Editing a minibinder against a PIN domain-containing protein

The target is a PIN domain-containing protein from Cyclobacteriaceae.

Target sequence: MRGVLFDTSIWIEYFKANPDYFPACQRFLEERSVWTLDIIFGELVQGAKGKRELEILDIVYQNTPKIKDSNLGYHAGLFSQKYQLINHGIGLIDSVIILACLENRLQLWSLDKKINRFLEESFSIYVFDPKGSQPLRSF

Starting binder: MSDRTYRLVQVVVGALILAANGKAPSPETLRRKAEAFSEHLGMPLEEFERRLVEAYERLVAER

The predicted pose of the binder on its target:
């Protein structure tokens, strides 16, 4: 595996400095293991409540490695149709996120039970387990 | 971007996020990160500590 992608739910917990998630998120970010997508940060920006939050989001966005996603929308639709992701309660944006991980050898870290259930059933090696990863004790 | 520069950016970003939530890195946590950073990425300990303090102070001043 090339690294991990944080879905929108994990990023939200990181930005809240939630002690259950923040230390692990911070370690993987510092290890250069975290990749993202434009559409994930689009969701984060859409939910921002003010200029300070937008400024922090922009800093993080500019400094996080990004997967190219210019052609993922159509192909995620094809992927969703093939695996009937609508029947799993998985929308098109989440289908883009899943497909991006599969095509780029990234594990997905998500709090969404529907996403995790689908991956465990069909693509189990792509399910990220933060407790199974050994953190660096130092840089 | 070099690993050194990338890791420094992420440490600063983490400090900014803690500060935005009314938190500060503990002095012990800062020291451990500074030592690891100096040994692994070649950044002097004093420079690393200075940059973290400056980032934190700017975020607190913007509250």
């Amino acid at each position: 595996m090339r690294g991990v992608l944080f879905d929108t739910s994990i990023w939200i917990e990181y930005f809240k400095a939630n002690p259950d998630y923040f230390p692990a998120c911070q370690r993987f970010l510092e290890e250069r293991s975290v990749w993202t997508l434009d559409i994930i940060f689009g969701e984060l920006v859409q939910g921002a409540k003010g200029k300070r939050e937008l400024e922090i989001l922009d800093i993080v966005y500019q400094n996080t490695p990004k997967i190219k996603d210019s052609n993922l929308g159509y192909h995620a639709g094809l992927f969703s149709q093939k695996y009937q992701l609508i029947n799993h309660g998985i929308g098109l944006i989440d289908s883009v996120i899943i497909l991006a991980c599969l095509e780029n050898r990234l594990q997905l870290w998500s709090l969404d039970k529907k996403i995790n259930r689908f991956l465990e059933e069909s693509f189990s090696i792509y399910v990220f387990d933060p407790k199974g990863s050994q953190p660096l004790r130092s840089f | 971007m070099s690993d050194r520069t990338y890791r420094l950016v992420q440490v600063v970003v983490g400090a900014l996020i803690l500060a935005a939530n009314g938190k500060a890195p503990s002095p012990e946590t800062l020291r451990r990160k500074a030592e690891a950073f100096s040994e692994h990425l070649g950044m002097p300990l004093e420079e690393f500590e200075r940059r973290l303090v400056e980032a934190y102070e700017r975020l607190v001043a913007e509250r």

Every structure and outcome described here is computed, and none has been measured.

What happens if the starting binder, our first template, takes the edits M1Y and A20V? Its Met1 makes a backbone hydrogen bond to target Arg32, and Ala20, in helix 1, grazes target Arg52 and Ile56. Predicted affinity is lower, so the template stays. Val20 rests against both target residues, but Tyr1 loses the hydrogen bond and binder Tyr6 leaves target Pro65. These losses may outweigh the added packing.

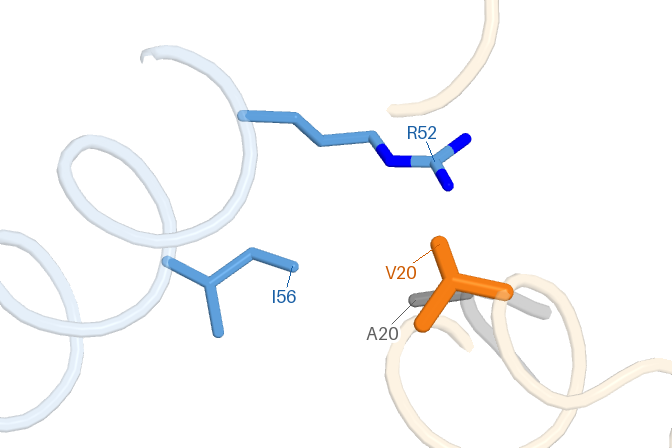
A20V beside target Arg52 and Ile56, with the old side chain gray, the new one orange and target residues blue. Dashes in these pictures mark polar contacts in a single prediction; the text goes by what most predictions agree on, which may be fewer bonds.

Can lysine stand in for arginine, as in R7K and R63K? Binder Arg7, in helix 1, lies against target Glu30 and hydrogen bonds to its backbone, while the terminal Arg63 has no steady partner. The pair is predicted to be neutral and is not kept. Lys7 only brushes Glu30 and binder Tyr6 leaves target Pro65, but Lys63 meets target Asp58, perhaps in compensation.

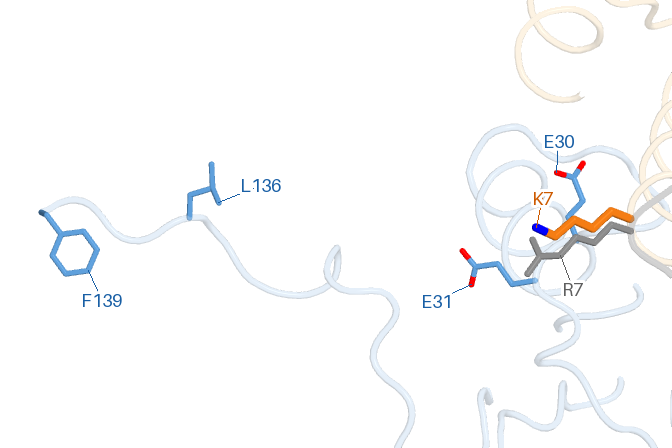
R7K near target Glu30 and Glu31.

How do the aromatic edits I17W and H40Y fare? Binder Ile17, in helix 1, sits against target Tyr14, Phe15 and Phe22, and His40, in helix 2, skims target Phe139. The variant underperforms in silico. The binder adopts a different pose, with Trp17 on target Glu30 and Tyr40 on target Arg52. Tryptophan may be too bulky for the aromatic patch that held isoleucine.

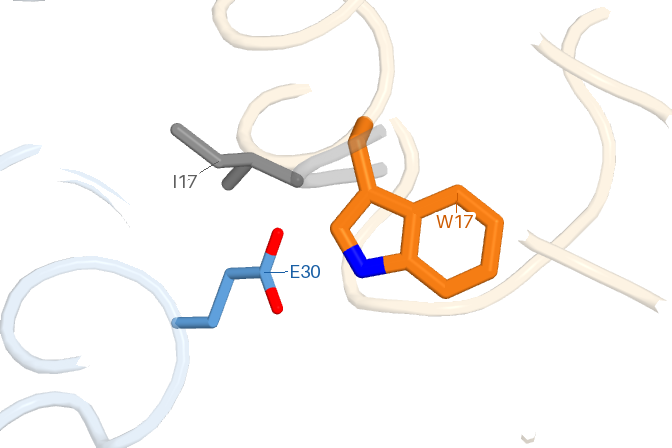
I17W with target Glu30, the old binder laid onto the new pose.

What about I17L at that same patch, together with F37N at a helix 2 position with no steady target contact? This design is predicted to bind more tightly and becomes the template. Leu17 keeps the aromatic partners and also reaches target Ile56, plausibly because leucine branches farther from the backbone. Asn37 grazes target Glu30, binder Arg7 gains a salt bridge to that glutamate, and binder Tyr6 leaves target Pro65. Either edit could be responsible for the gain.

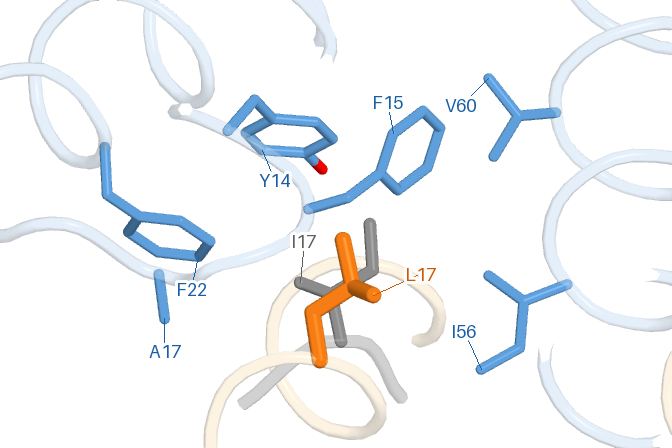
I17L among target Tyr14, Phe15, Phe22 and Ile56.

What follows from R4Q, V11I and V13I, all in helix 1? Binder Arg4 has no lasting partner, Val11 lies against target Glu30, and Val13 only just reaches target Tyr14, Ile59 and Val60. Predicted affinity is higher, and all three edits join the template. Gln4 stays free and Ile11 stays on Glu30, while Ile13 settles against target Ile59 and Asn63. Binder Gln10 also gains a hydrogen bond to the Asn63 backbone. The extra carbon at position 13 probably fills a gap, though the trial does not isolate it.

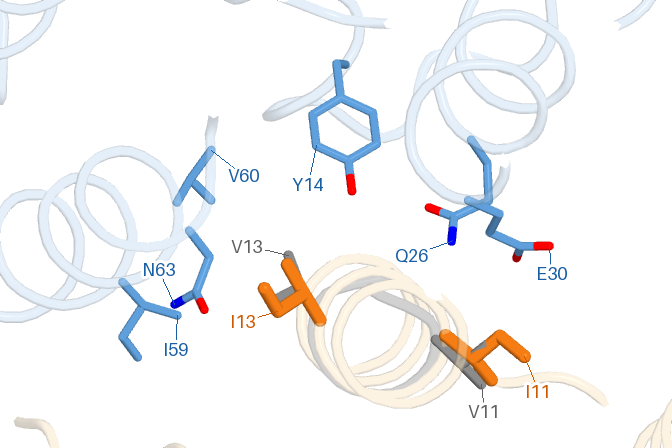
V13I and V11I with target Glu30, Ile59 and Asn63.

How does helix 1 respond to R7S, Q10K and G14Q? Binder Arg7 forms the salt bridge with target Glu30. Binder Gln10 lies across target Leu29 and Glu30 and makes backbone-mediated hydrogen bonds with Gln26 and Asn63, while Gly14 skims target Tyr14, Phe22 and Gln26. The edits are predicted to be strongly deleterious. No reliable pose emerges, so there are no new contacts to read. Lost polar pairing and crowding at position 14 are both possible causes.

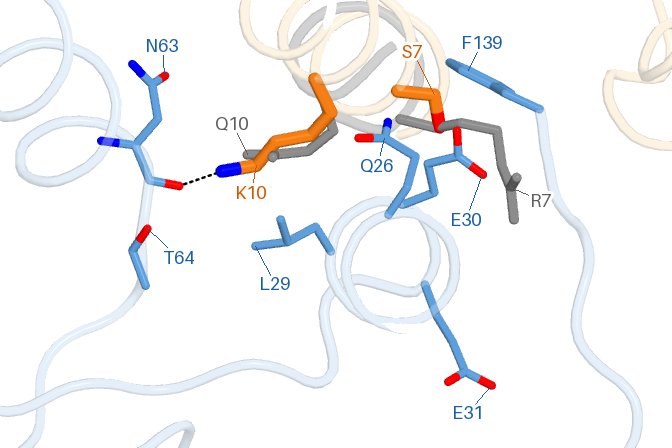
Q10K and R7S with target Gln26, Leu29, Glu30 and Asn63.

What would you expect of Y6H and L18I, toward opposite ends of that helix? Binder Tyr6 leans on target Arg32 and hydrogen bonds to the backbone of target Asn63, and Leu18 contacts target Phe22. Predicted affinity is far lower, and again the binder cannot be placed with confidence. Histidine lacks tyrosine's reach and isoleucine branches closer to the backbone than leucine, so either could spoil the fit.

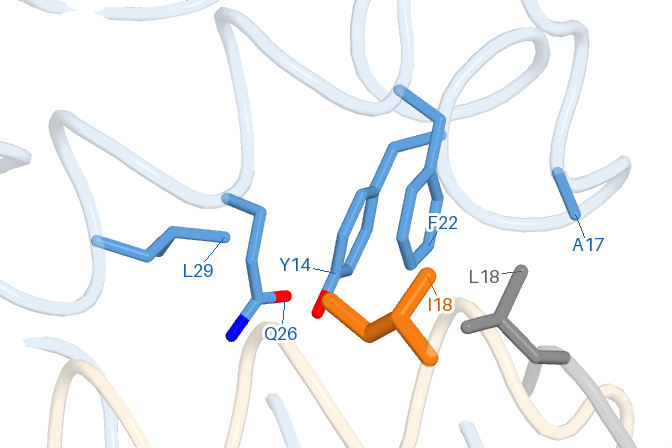
L18I near target Phe22, the variant laid onto the earlier design's pose.

Suppose the edits are M1L and Q10G: what then? Binder Met1 has its backbone bond to target Arg32, and Gln10 spans target Gln26, Leu29, Glu30 and Asn63. The pair is predicted to weaken binding greatly. Leu1 makes no steady contact, Gly10 keeps only the backbone bond to Gln26, and binder Arg7 loses its salt bridge. New links from binder Tyr6 to target Leu29 and binder Arg63 to target Glu55 do not make up for this. Glycine likely leaves a hole and may also loosen the helix.

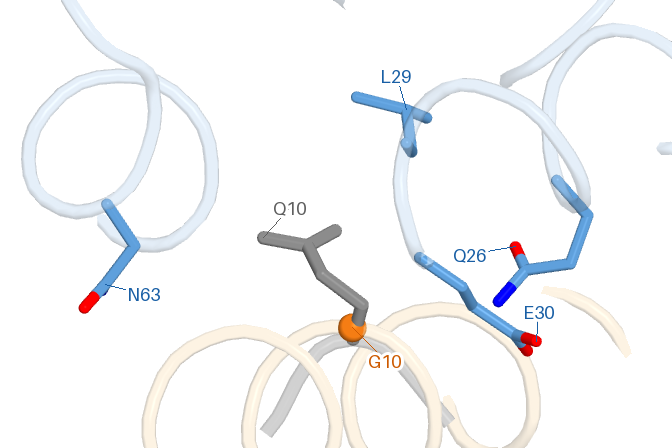
Q10G with target Gln26, Leu29, Glu30 and Asn63.

And if binder Gln10 is replaced by a ring, in Q10F, while I11E changes its neighbor on target Glu30? This variant underperforms in silico by a wide margin. Phe10 contacts target Leu29, Glu30 and Asn63 but cannot supply the hydrogen bond to Asn63, from which binder Ile13 also withdraws. Glu11 puts a negative charge beside Glu30. Repulsion and the missing bond may both contribute.

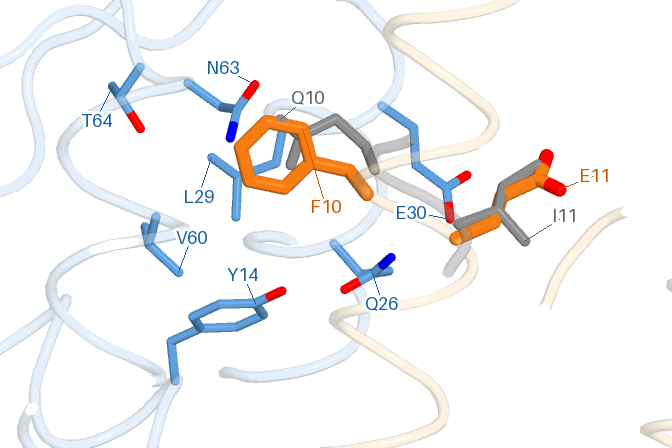
Q10F and I11E with target Leu29, Glu30 and Asn63.

What comes of enlarging two lightly engaged residues through G14N and L59F? Binder Gly14 is close to target Tyr14, Phe22 and Gln26, and Leu59, in helix 3, brushes target Ile59 and Asn63. The design is predicted to bind more weakly. Asn14 hydrogen bonds to target Tyr14 and Glu30, Phe59 meets target Ile59, and binder Tyr6 gains contacts. However, binder Arg7 lets go of Glu30 and binder Gln10 loses its bond to Gln26, which suggests that the new contacts displace more useful ones.

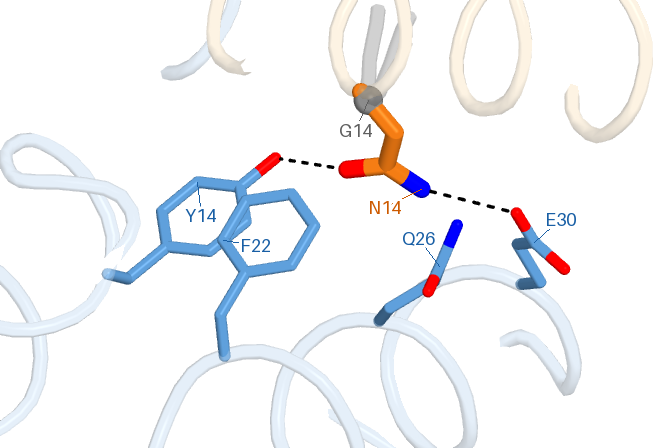
G14N among target Tyr14, Phe22, Gln26 and Glu30.

Where do R7H, Q10N and L59Q lead? They replace the binder's salt bridge partner for target Glu30, its glutamine reaching target Asn63, and its leucine near target Ile59. Predicted affinity is lower. His7 hardly reaches Glu30, Asn10 retains only target Leu29, and Gln59 grazes target Arg52. Binder Ile11, Ile13 and Leu17 each lose packing, although Met1 and Tyr6 gain some. Asparagine has glutamine's amide but may be too short to use it here.

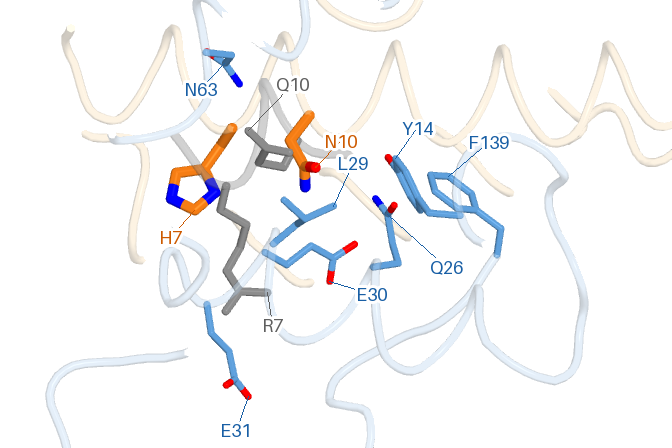
Q10N and R7H with target Leu29, Glu30 and Asn63.

What do N21I and K23R do where helix 1 ends? Binder Asn21 hydrogen bonds to the backbone of target Phe15 and touches Lys16 and Ala17, while Lys23, in the following loop, bonds to the backbone of target Ala17. The variant is predicted to bind much more weakly. Ile21 keeps only a contact with Ala17, Arg23 skims target Pro19, and binder Gln10 and Ile13 lose their hold on target Asn63. This target loop seems to need well-placed hydrogen bond donors.

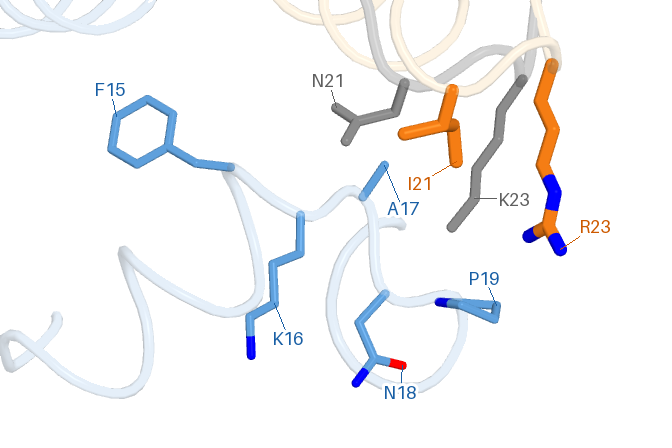
N21I and K23R beside target Phe15, Lys16, Ala17 and Pro19.

What is the effect of L41E in helix 2 and E46A in helix 3, where neither binder residue steadily touches the target? The pair is predicted to be beneficial and enters the template. Neither new residue engages the target, and the only added contact is binder Arg63 against target Glu55. The contacts do little to explain this result.

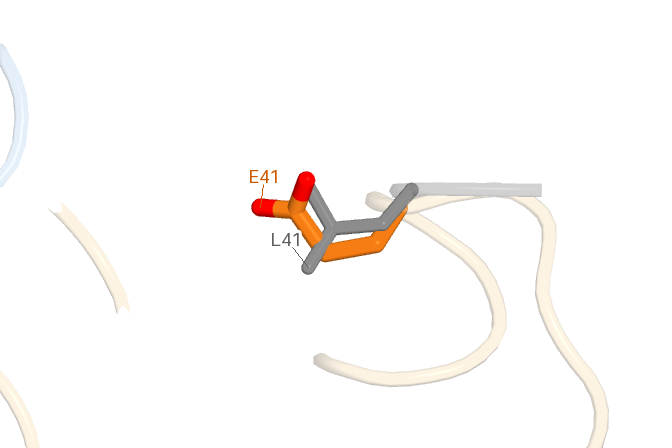
L41E, with no target residue close enough to be drawn.

How do D3Q and R7Y, which remove two charges from helix 1, compare with this template? Binder Asp3 forms salt bridges with target Arg32 and Arg137, as Arg7 does with target Glu30. Predicted affinity is much lower. Gln3 hydrogen bonds to Arg32 and Tyr7 rests on Glu30, but neither can pair charges. Binder Lys33 picks up a salt bridge to Glu30, apparently too little to replace those lost.

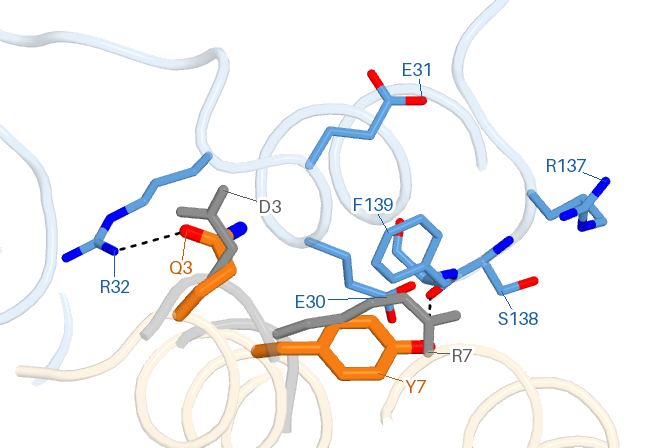
R7Y and D3Q with target Glu30, Arg32 and Arg137.

What about L16I in helix 1 and R31Q in helix 2, at binder positions without steady target partners? Predicted affinity is about the same, and the template stays. Ile16 and Gln31 make no lasting contact either, consistent with an undisturbed interface.

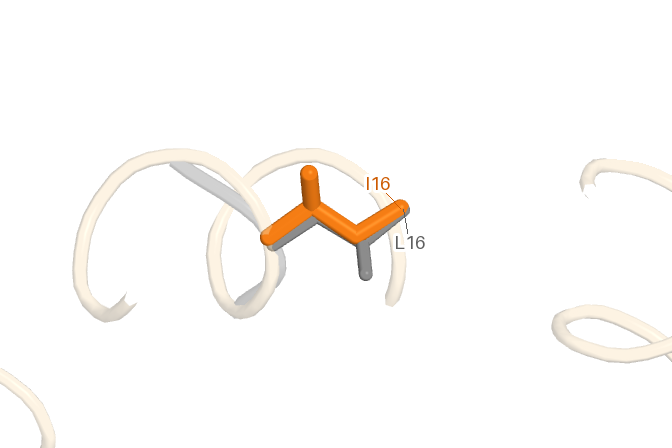
L16I, with no target residue near enough to show.

How does the binder take G14E, A19M and K23L? Its Gly14 faces target Tyr14, Phe22 and Gln26, Ala19 has no steady partner, and Lys23 now bonds to the backbone of target Lys16 and Ala17. The combination is predicted to be highly deleterious. Glu14 presses on Phe22 and Gln26 close to the like charge of target Glu30, Met19 stays free, and Leu23 loses the hydrogen bonds. Repulsion and the released loop are both plausible causes.

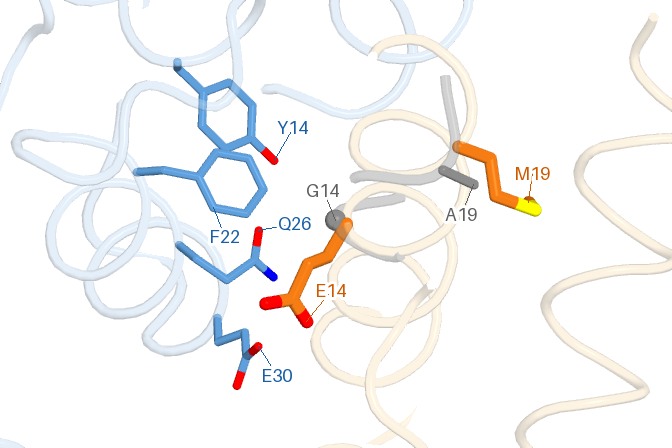
G14E and A19M with target Tyr14, Phe22, Gln26 and Glu30.

What if L16I comes with L17V and H40R? Binder Leu17 touches target Tyr14, Phe15, Phe22 and Ile56, whereas Leu16 and His40 have no steady contact. The edits are predicted to weaken binding. Val17 keeps the aromatic partners but loses Ile56, which Ile16 now meets, and binder Arg40 and Lys33 form salt bridges with target Glu31 and Glu30, respectively. Since L16I was earlier part of a neutral pair, the shorter valine is a reasonable suspect, though H40R is not excluded.

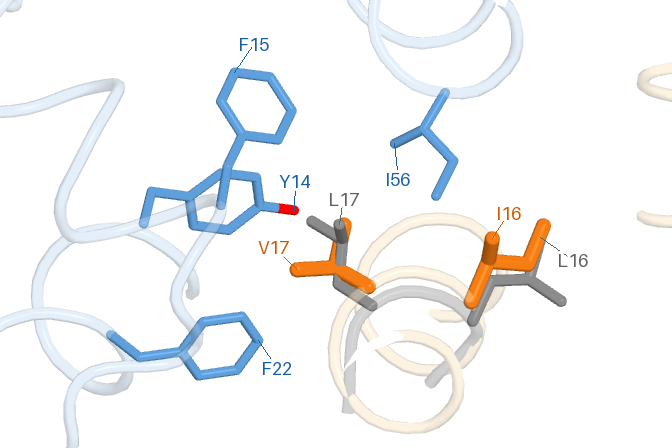
L17V and L16I with target Tyr14, Phe15, Phe22 and Ile56.

The best design overall carries R4Q, V11I, V13I, I17L, F37N, L41E and E46A. It far outperforms the starting binder in silico, and its interface is predicted with confidence.

Final binder: MSDQTYRLVQIVIGALLLAANGKAPSPETLRRKAEANSEHEGMPLAEFERRLVEAYERLVAER

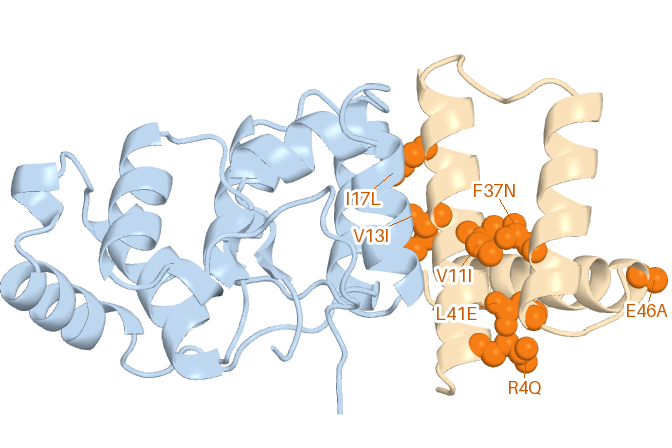
The final complex, with the target pale blue, the binder pale orange and side chains that differ from the start as orange spheres.

What, then, does this target want from a binder? Because the edits came in groups, the lesson for each position is an inference, but the predictions favor an interface carried by helix 1. Near its start they favor complementary charges, with binder Asp3 facing target Arg32 and Arg137 and binder Arg7 facing target Glu30, supported by Met1 and Tyr6 on Arg32. At binder position 10 they favor glutamine, which can both lie across target Leu29 and Glu30 and hydrogen bond to the backbone of target Asn63.

Farther along, they favor medium-sized aliphatic side chains on the binder: Ile11 against target Glu30, Ile13 against target Ile59 and Asn63, Leu17 between the target's aromatic patch and Ile56, and Leu18 on target Phe22. Binder Asn21 and Lys23 finish the interface as donors to the target backbone from Phe15 to Ala17.

The predictions disfavor designs that put acids at binder positions 11 or 14 near target Glu30, add a side chain at Gly14, place tryptophan or valine at 17, or trade established hydrogen bonds and salt bridges for packing alone.